Student: The target is the DNA repair protein from Pasteurella multocida.
Target sequence: MFIQNLNKEQQSAFLFLAQELIKADGTLEKAEVAILETLKQQTFPDTTEKEIALDKLPQVFNTKIATNSALLELIAIAHADEQYHENEKSLISTYAQAFNVNQDTLFLLETWVKKQIELSKEAMQLLNQ
Starting nanobody, our first template: QVQLQESGGGLVQAGGSLKLSCTASGLRFSIARMGWFRQIARKKREFVASIFGDGAITNYLDSVKGRFIISRDDAKNTLYLQMNSLKPEDTAVYYCAATLRVSMKGPRTGFDYWGQGTQVTVSS

Co-folded model of the target and the binder:
Amino acid sequence: MFIQNLNKEQQSAFLFLAQELIKADGTLEKAEVAILETLKQQTFPDTTEKEIALDKLPQVFNTKIATNSALLELIAIAHADEQYHENEKSLISTYAQAFNVNQDTLFLLETWVKKQIELSKEAMQLLNQ
Amino acid sequence: QVQLQESGGGLVQAGGSLKLSCTASGLRFSIARMGWFRQIARKKREFVASIFGDGAITNYLDSVKGRFIISRDDAKNTLYLQMNSLKPEDTAVYYCAATLRVSMKGPRTGFDYWGQGTQVTVSS
């Protein structure tokens, strides 16, 4: 639930980055639209994706909280189908470089997302007892 | 200001190999999507290959897949195209291209920056 840490401009840029990440895993156009609409439900009203060049990311995401919130959400999207594909991993790494986030921080963020997924799986197993 | 400079073109016999290079300045090379295009005489410029990220995301024109290898050296800000098993139909002016836009739907379009081109001639 980190989209709420972003302002409207940051949310529009985030939606664009998310769209390109979803496309990188070969998702069909209709499934792509459905995923984007689900993300838009977490944004301010009338927020739509807005293209941004990678070298402009630090200007728009100008705080550590905004940057790390965006990266956490993007990493979570990349793990949504229970697979972390090579293309998505490469794109996430490129996003981190563009955000000026070092490899150690990226590793911590990725590790946190994996832990959250594992906790969710354990919860579902408990609910089925 | 972004500058792209190709080198390594020339004359080669069919079945031979060439390696093209493109040096880039004025952009953050490591986050750029880089590509090679070619223009065969009297035809529209066509996509040849592209590379993005740490080199894991590559795309090739079907007719060059398996013969051409795109690569990048981020430390040297240099893009490469290794061209093997060259055919006379590969004769063209080859262009280096770059973009800082992220678009996976159009690996063959949307390039903002272009080099001057280098001639590759494959004799039969």
Every verdict on binding here, like every structure, comes from computation; nothing has been measured. Residues are counted straight along each chain. The first variant puts phenylalanine in place of Met104, in the binder's CDR3. What happens?

Tutor: It ranks better than the starting design, so it becomes the template, our name for the running best. Met104 offers the target only a backbone hydrogen bond to Glu20. Phe104 keeps that bond, and its side chain also packs against the target's Ala24 and Leu91. The likely reason is that a large aromatic ring suits this greasy spot.

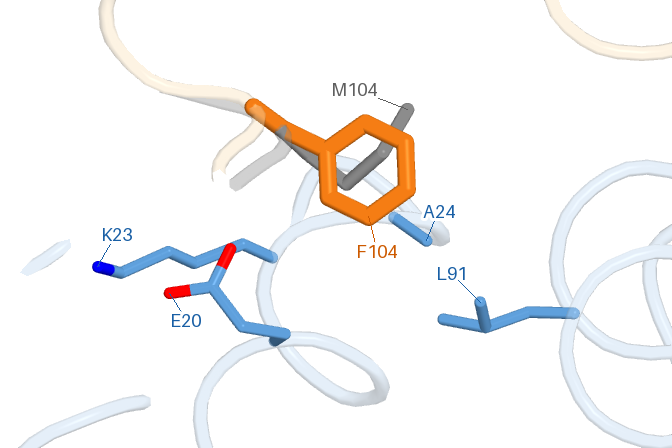
Close-up of phenylalanine in place of Met104, with the old side chain in gray, the new one in orange, and the target's Glu20, Lys23, Ala24 and Leu91 in blue. These views use one predicted model apiece and draw its polar contacts as dashes; the text goes by what most predictions agree on, which may be fewer bonds.

Student: Next, four mutations together: lysine in place of Arg28 in CDR1, methionine in place of Phe52 and serine in place of Asp54 in CDR2, and leucine in place of Lys105 in CDR3. Does the set help?

Tutor: No, it is expected to hurt badly, and the template stays. In the template, the Arg28 side chain hydrogen-bonds to the target's Asn100 and to the backbone of Gln97 and Ala98. Phe52 packs on Leu54, Leu91 and Thr94, Asp54 hydrogen-bonds to Ser90, and Lys105 lies along Lys23 despite their like charges. The variant gives no dependable placement on the target, so there are no new contacts to read. Several polar and greasy contacts are disturbed at once, and the set cannot say which change matters most.

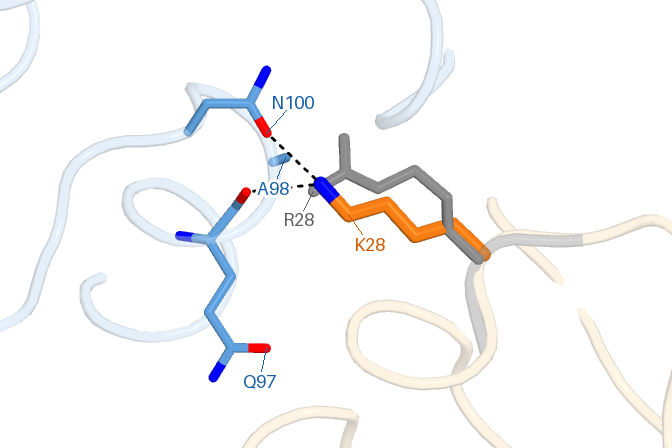
Close-up of lysine in place of Arg28, with the target's Gln97, Ala98 and Asn100.

Student: What about isoleucine in place of Val102, in CDR3?

Tutor: It ranks level with the template, which is kept. Val102 packs on the target's Phe16, Glu20 and Leu54; Ile102 does the same and also reaches Tyr95. Both side chains are greasy and similar in size, which probably explains why so little changes.

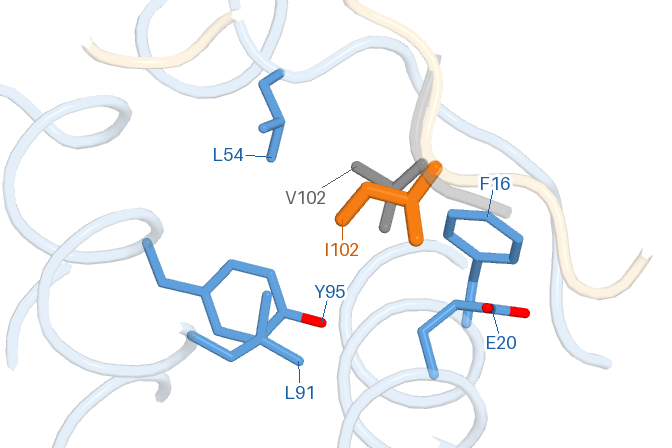
Close-up of isoleucine in place of Val102, with the target's Phe16, Glu20, Leu54, Leu91 and Tyr95.

Student: And histidine in place of Ile57, in CDR2?

Tutor: It ranks far worse, so the template stands. Ile57 packs on the target's Asn87 and Ser90, and with histidine the model no longer settles on a reliable pose. Since this is a single mutation, the predicted loss belongs to it. Perhaps a polar ring cannot replace the greasy packing that isoleucine supplies.

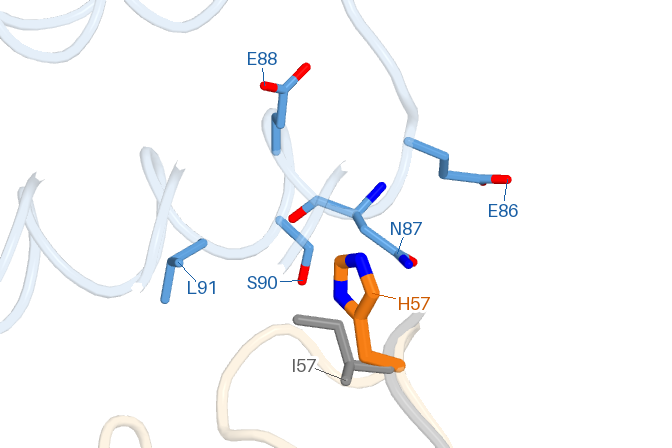
Close-up of histidine in place of Ile57, laid onto the earlier design's pose, with the target's Glu86, Asn87, Glu88, Ser90 and Leu91.

Student: Glycine in place of Asp54, also in CDR2?

Tutor: The modelled interaction gets much weaker, and the template is unchanged. Asp54 hydrogen-bonds to the target's Ser90 through both its backbone and its side chain. Glycine has no side chain to make the second bond, which is the probable cause, and the variant's pose is not trustworthy enough to show what remains.

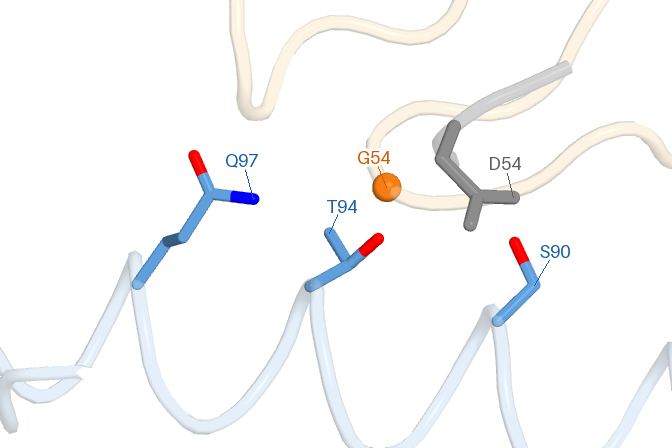
Close-up of glycine in place of Asp54, laid onto the earlier design's pose, with the target's Ser90, Thr94 and Gln97.

Student: Now a pair: aspartate in place of Ser30 in CDR1, and alanine in place of Gly53 in CDR2.

Tutor: This pair ranks higher and becomes the template. The contacts don't explain why. Ser30 hydrogen-bonds to the target's Gln97, while Asp30 only grazes it here. Residue 53 has just a faint touch on the target before and after. Elsewhere, Val102 gains packing on Leu17, but Ile31 loses Thr94, and Phe52 loses Leu91 and Thr94. The gain belongs to the pair, not to either mutation alone.

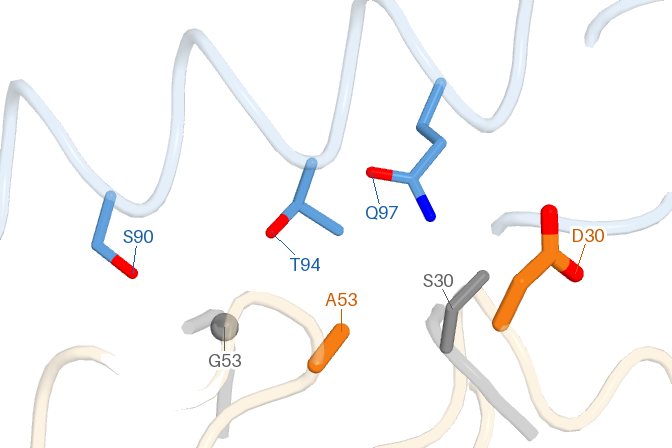
Close-up of aspartate in place of Ser30 and alanine in place of Gly53, with the target's Ser90, Thr94 and Gln97.

Student: Four more at once: lysine in place of Ala56 in CDR2, and in CDR3 isoleucine in place of Val102, glutamate in place of Arg108 and serine in place of Asp112. How does that fare?

Tutor: It is expected to help, and all four carry forward. Again the contacts offer little explanation. Ala56 only brushes the target's Glu86, and Lys56 holds no steady contact. Residues 108 and 112 touch nothing on the target in either version. Ile102 keeps Phe16, Glu20, Leu54 and Tyr95 but gives up Leu17. The same isoleucine made no difference alone in an earlier template, so it cannot simply be given the credit.

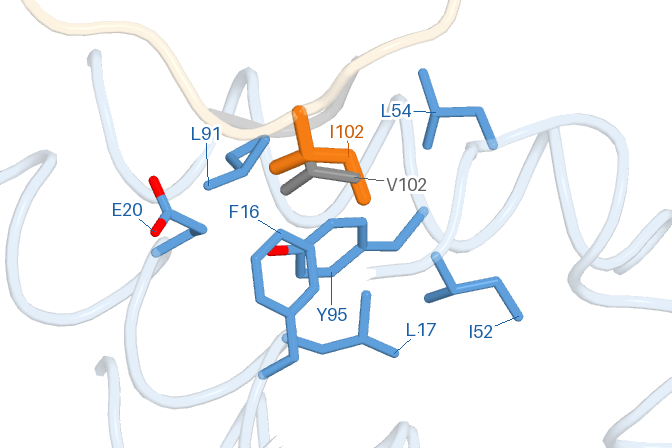
Close-up of isoleucine in place of Val102, with the target's Phe16, Leu17, Glu20, Ile52, Leu54, Leu91 and Tyr95.

Student: Then methionine in place of Phe52 and leucine in place of Asp54 in CDR2, with glutamine in place of Leu100 and lysine in place of Arg101 in CDR3?

Tutor: That variant ranks far lower, and the template stays. Before the change, Asp54 hydrogen-bonds to the target's Ser90, Leu100 shares a backbone-to-backbone hydrogen bond with Leu54 and packs on Asp55, and Arg101 forms a salt bridge with Glu51. Phe52 barely meets Ser90. No believable pose emerges afterwards. Leucine cannot hydrogen-bond through its side chain as Asp54 does, which may contribute, but the four effects cannot be separated.

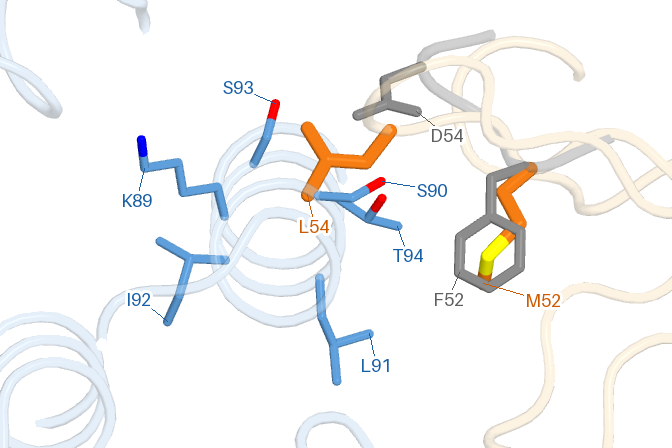
Close-up of leucine in place of Asp54 and methionine in place of Phe52, laid onto the earlier design's pose, with the target's Lys89, Ser90, Leu91, Ile92, Ser93 and Thr94.

Student: Asparagine in place of Gly106, in CDR3?

Tutor: It ranks better and is the new template. Neither residue has a steady contact with the target, so any benefit must be indirect. Nearby, Phe104 picks up packing on the target's Asn87. Glycine is the most flexible residue, so asparagine may steady the loop, though the contacts cannot confirm that.

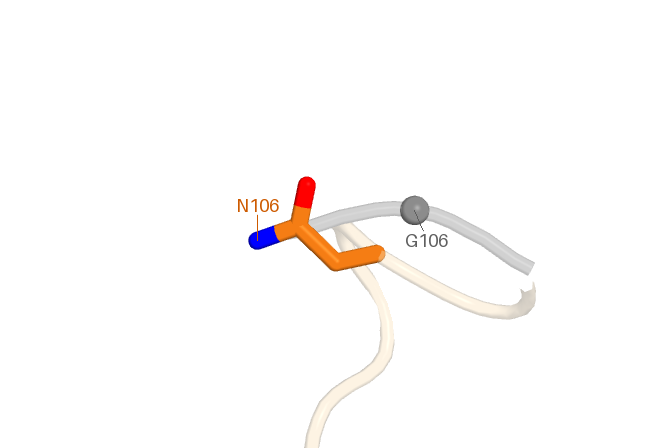
Close-up of asparagine in place of Gly106, where no target residue is close enough to be drawn.

Student: Valine in place of Arg28 and serine in place of Ile57?

Tutor: A large predicted loss; the template is kept. Arg28 hydrogen-bonds to Asn100 and to the backbone of Gln97 and Ala98 on the target, and valine's side chain cannot form hydrogen bonds. Ile57 packs on Asn87 and Ser90, where serine is smaller and polar. The pose is unreliable, and the blame stays shared.

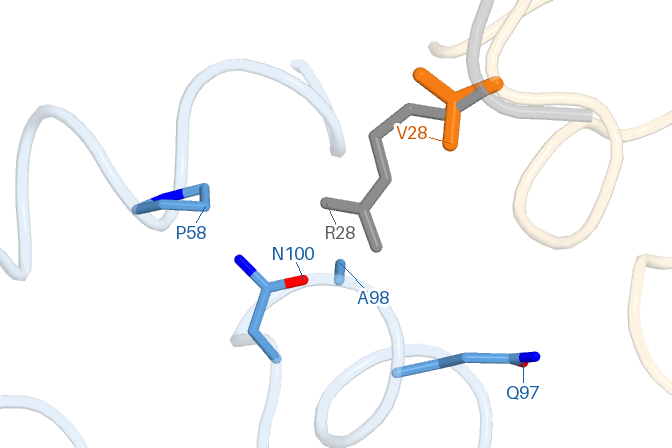
Close-up of valine in place of Arg28, with the target's Pro58, Gln97, Ala98 and Asn100.

Student: Suppose position 57 stays greasy: leucine in place of Ile57, with glycine in place of Arg28.

Tutor: The modelled interaction still gets far weaker, and the template holds. Gly28 has no steady contact with the target, so all of arginine's hydrogen bonds vanish. Leu57 only skims Asn87 and Ser90. Losing arginine's side chain probably matters, but the leucine may hurt too.

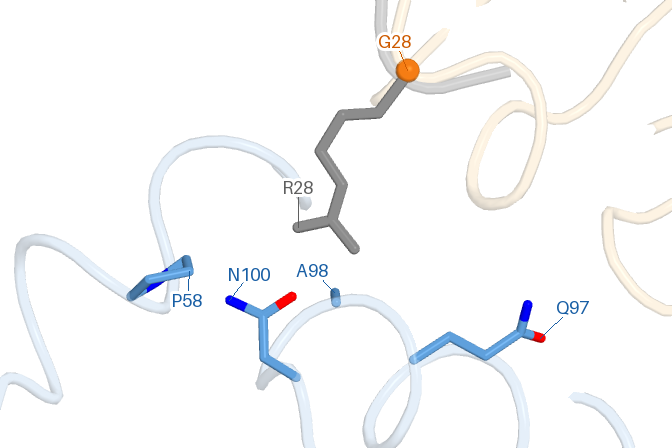
Close-up of glycine in place of Arg28, with the target's Pro58, Gln97, Ala98 and Asn100.

Student: What if both replacements can still hydrogen-bond: threonine in place of Arg28 and serine in place of Asp54?

Tutor: This is expected to hurt just as severely, leaving the template alone. Arg28 and Asp54 anchor to opposite parts of the site, the first near Gln97 and Asn100, the second at Ser90. Threonine and serine are polar, but shorter than arginine and uncharged, which may be why they don't substitute. With no dependable pose, that remains a guess about the pair.

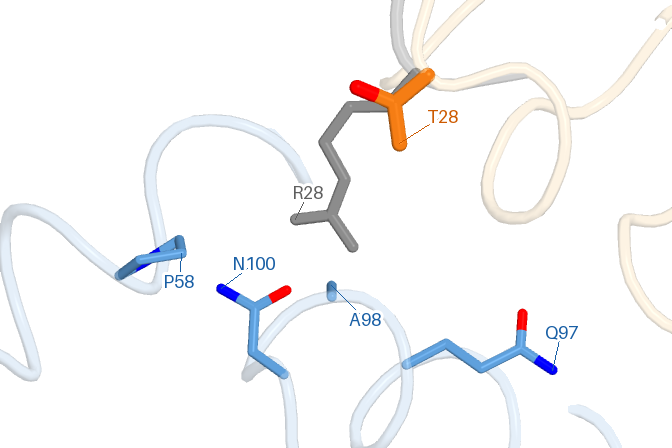
Close-up of threonine in place of Arg28, with the target's Pro58, Gln97, Ala98 and Asn100.

Student: Four mutations again: serine in place of Asp30 and leucine in place of Ile31 in CDR1, phenylalanine in place of Ile57 in CDR2, and threonine in place of Leu100 in CDR3.

Tutor: The variant ranks far worse, so nothing carries over. Asp30, which in this template hydrogen-bonds to the target's Gln97, gives way to a serine that scarcely touches it. Leu31 keeps Gln97 and Ala98 but loses Leu54 and Asp55. Phe57 keeps Asn87 and loses Ser90. Thr100 retains leucine's contacts and adds a hydrogen bond to Asp55, while Arg28 loses its bond to Ala98. The likeliest reading is a sum of lost contacts, with no single culprit identified.

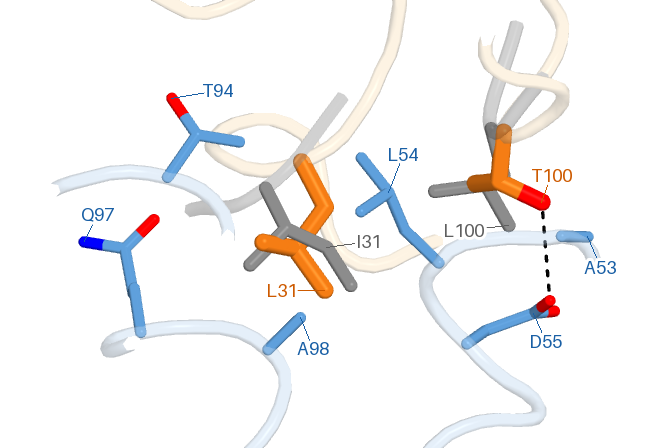
Close-up of leucine in place of Ile31 and threonine in place of Leu100, with the target's Ala53, Leu54, Asp55, Thr94, Gln97 and Ala98.

Student: Proline in place of Asp30, by itself?

Tutor: It makes practically no difference, and the template remains. Proline gives up the hydrogen bond to the target's Gln97 and merely grazes that residue, while Ala53 gains packing on Thr94. The bond from Asp30 therefore seems dispensable in the predictions, perhaps because the new packing offsets it.

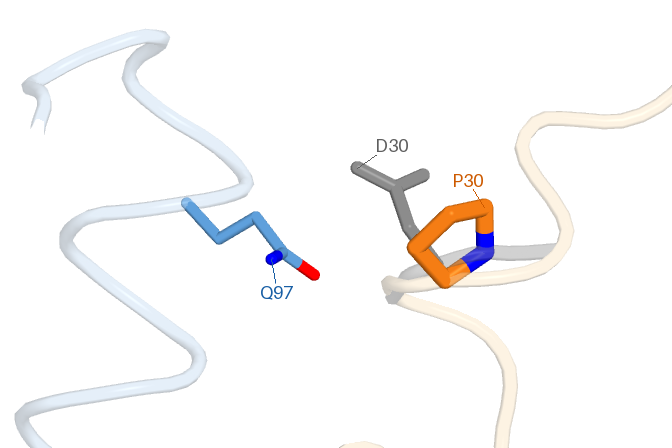
Close-up of proline in place of Asp30, with the target's Gln97.

Student: Glutamate in place of Arg28, glycine in place of Asp30, alanine in place of Leu100 and arginine in place of Ile102?

Tutor: Together they rank far lower, and the template survives. Ile102 packs among the target's Phe16, Glu20, Leu54 and Tyr95, a largely greasy pocket where a charged arginine is probably unwelcome. Glutamate also reverses the charge at 28, and alanine trims the side chain that packs on Asp55. The pose is not credible, so their shares stay unknown.

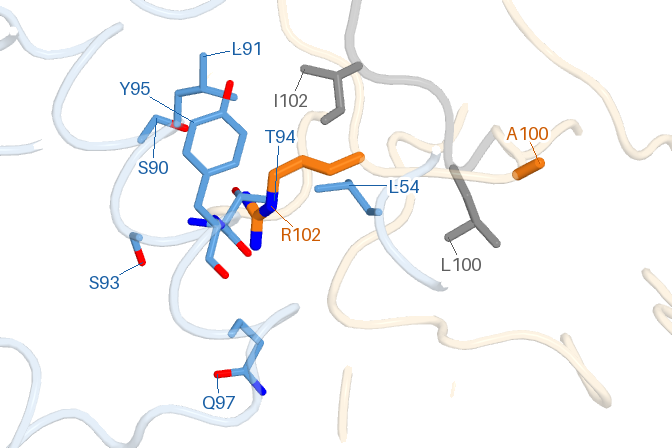
Close-up of arginine in place of Ile102 and alanine in place of Leu100, laid onto the earlier design's pose, with the target's Leu54, Ser90, Leu91, Ser93, Thr94, Tyr95 and Gln97.

Student: Phenylalanine in place of Leu100?

Tutor: It ranks better and becomes the template. The listed contacts are identical: a backbone-to-backbone hydrogen bond with the target's Leu54 and packing on Asp55. They don't explain the gain, though a bigger aromatic side chain may cover more of the surface.

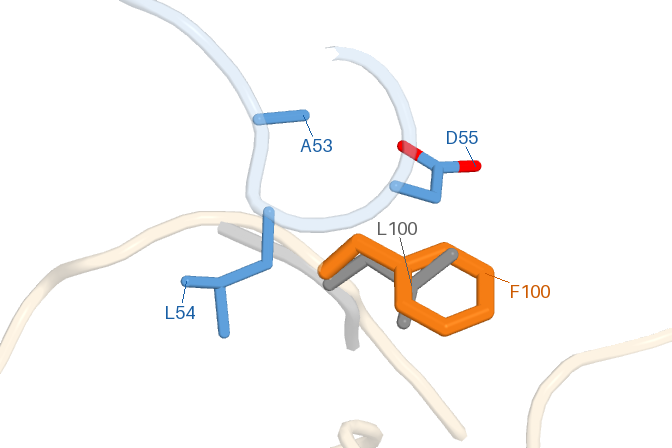
Close-up of phenylalanine in place of Leu100, with the target's Ala53, Leu54 and Asp55.

Student: And methionine in place of Arg28, alone?

Tutor: It ranks far worse, and the template stays. Met28 packs on the target's Asp55 but loses every hydrogen bond that Arg28 makes to Gln97, Ala98 and Asn100. A long greasy side chain evidently doesn't make up for those polar contacts in the model.

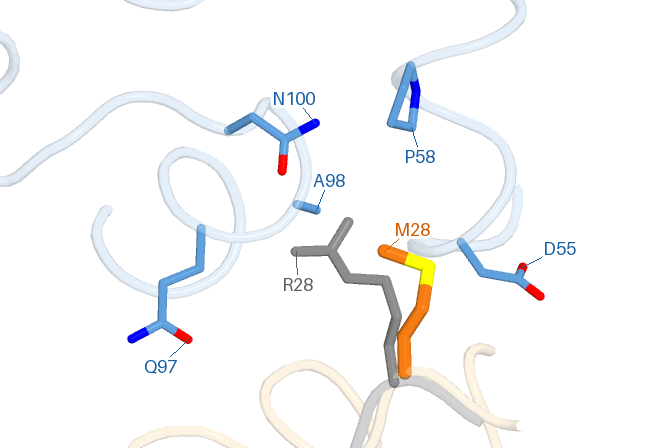
Close-up of methionine in place of Arg28, with the target's Asp55, Pro58, Gln97, Ala98 and Asn100.

Student: So which design stands at the end?

Tutor: The variant with Phe100, which is predicted to bind far better than the starting design.
Final design: QVQLQESGGGLVQAGGSLKLSCTASGLRFDIARMGWFRQIARKKREFVASIFADGKITNYLDSVKGRFIISRDDAKNTLYLQMNSLKPEDTAVYYCAATFRISFKNPETGFSYWGQGTQVTVSS

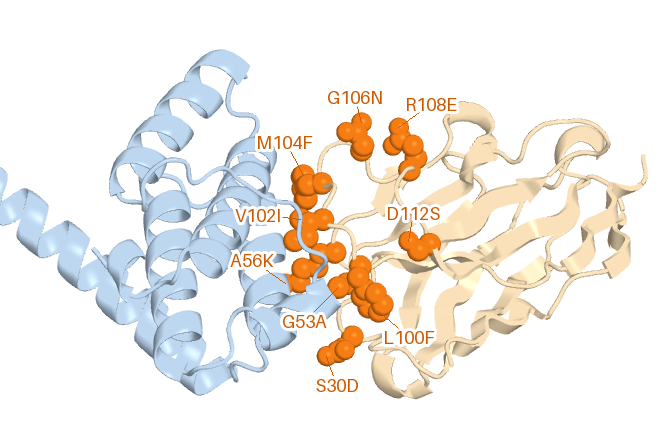
The whole final complex, with the target in pale blue, the binder in pale orange, and the side chains that differ from the start as orange spheres.

Student: What does this target want from a binder?

Tutor: The predictions favor arginine at 28, hydrogen-bonding around Gln97, Ala98 and Asn100; methionine alone fails there, and every other replacement fails in company. They favor aspartate at 54 for Ser90, since glycine alone is costly, and isoleucine at 57, since histidine alone is too. In CDR3, aromatic side chains do well at 100 and 104, and a greasy one fits at 102, where valine and isoleucine are about equal. Arginine there is best avoided, though it was tried only among other changes.

Position 30 is forgiving: proline matches aspartate. Ile31 and the Arg101 salt bridge with Glu51 look useful, but no variant isolates them, and the roles of Phe52 and Lys105 are equally unsettled. Residues off the interface can matter as well, as asparagine at 106 suggests. Above all, keep the polar anchors at 28 and 54 while filling the greasy patches between them.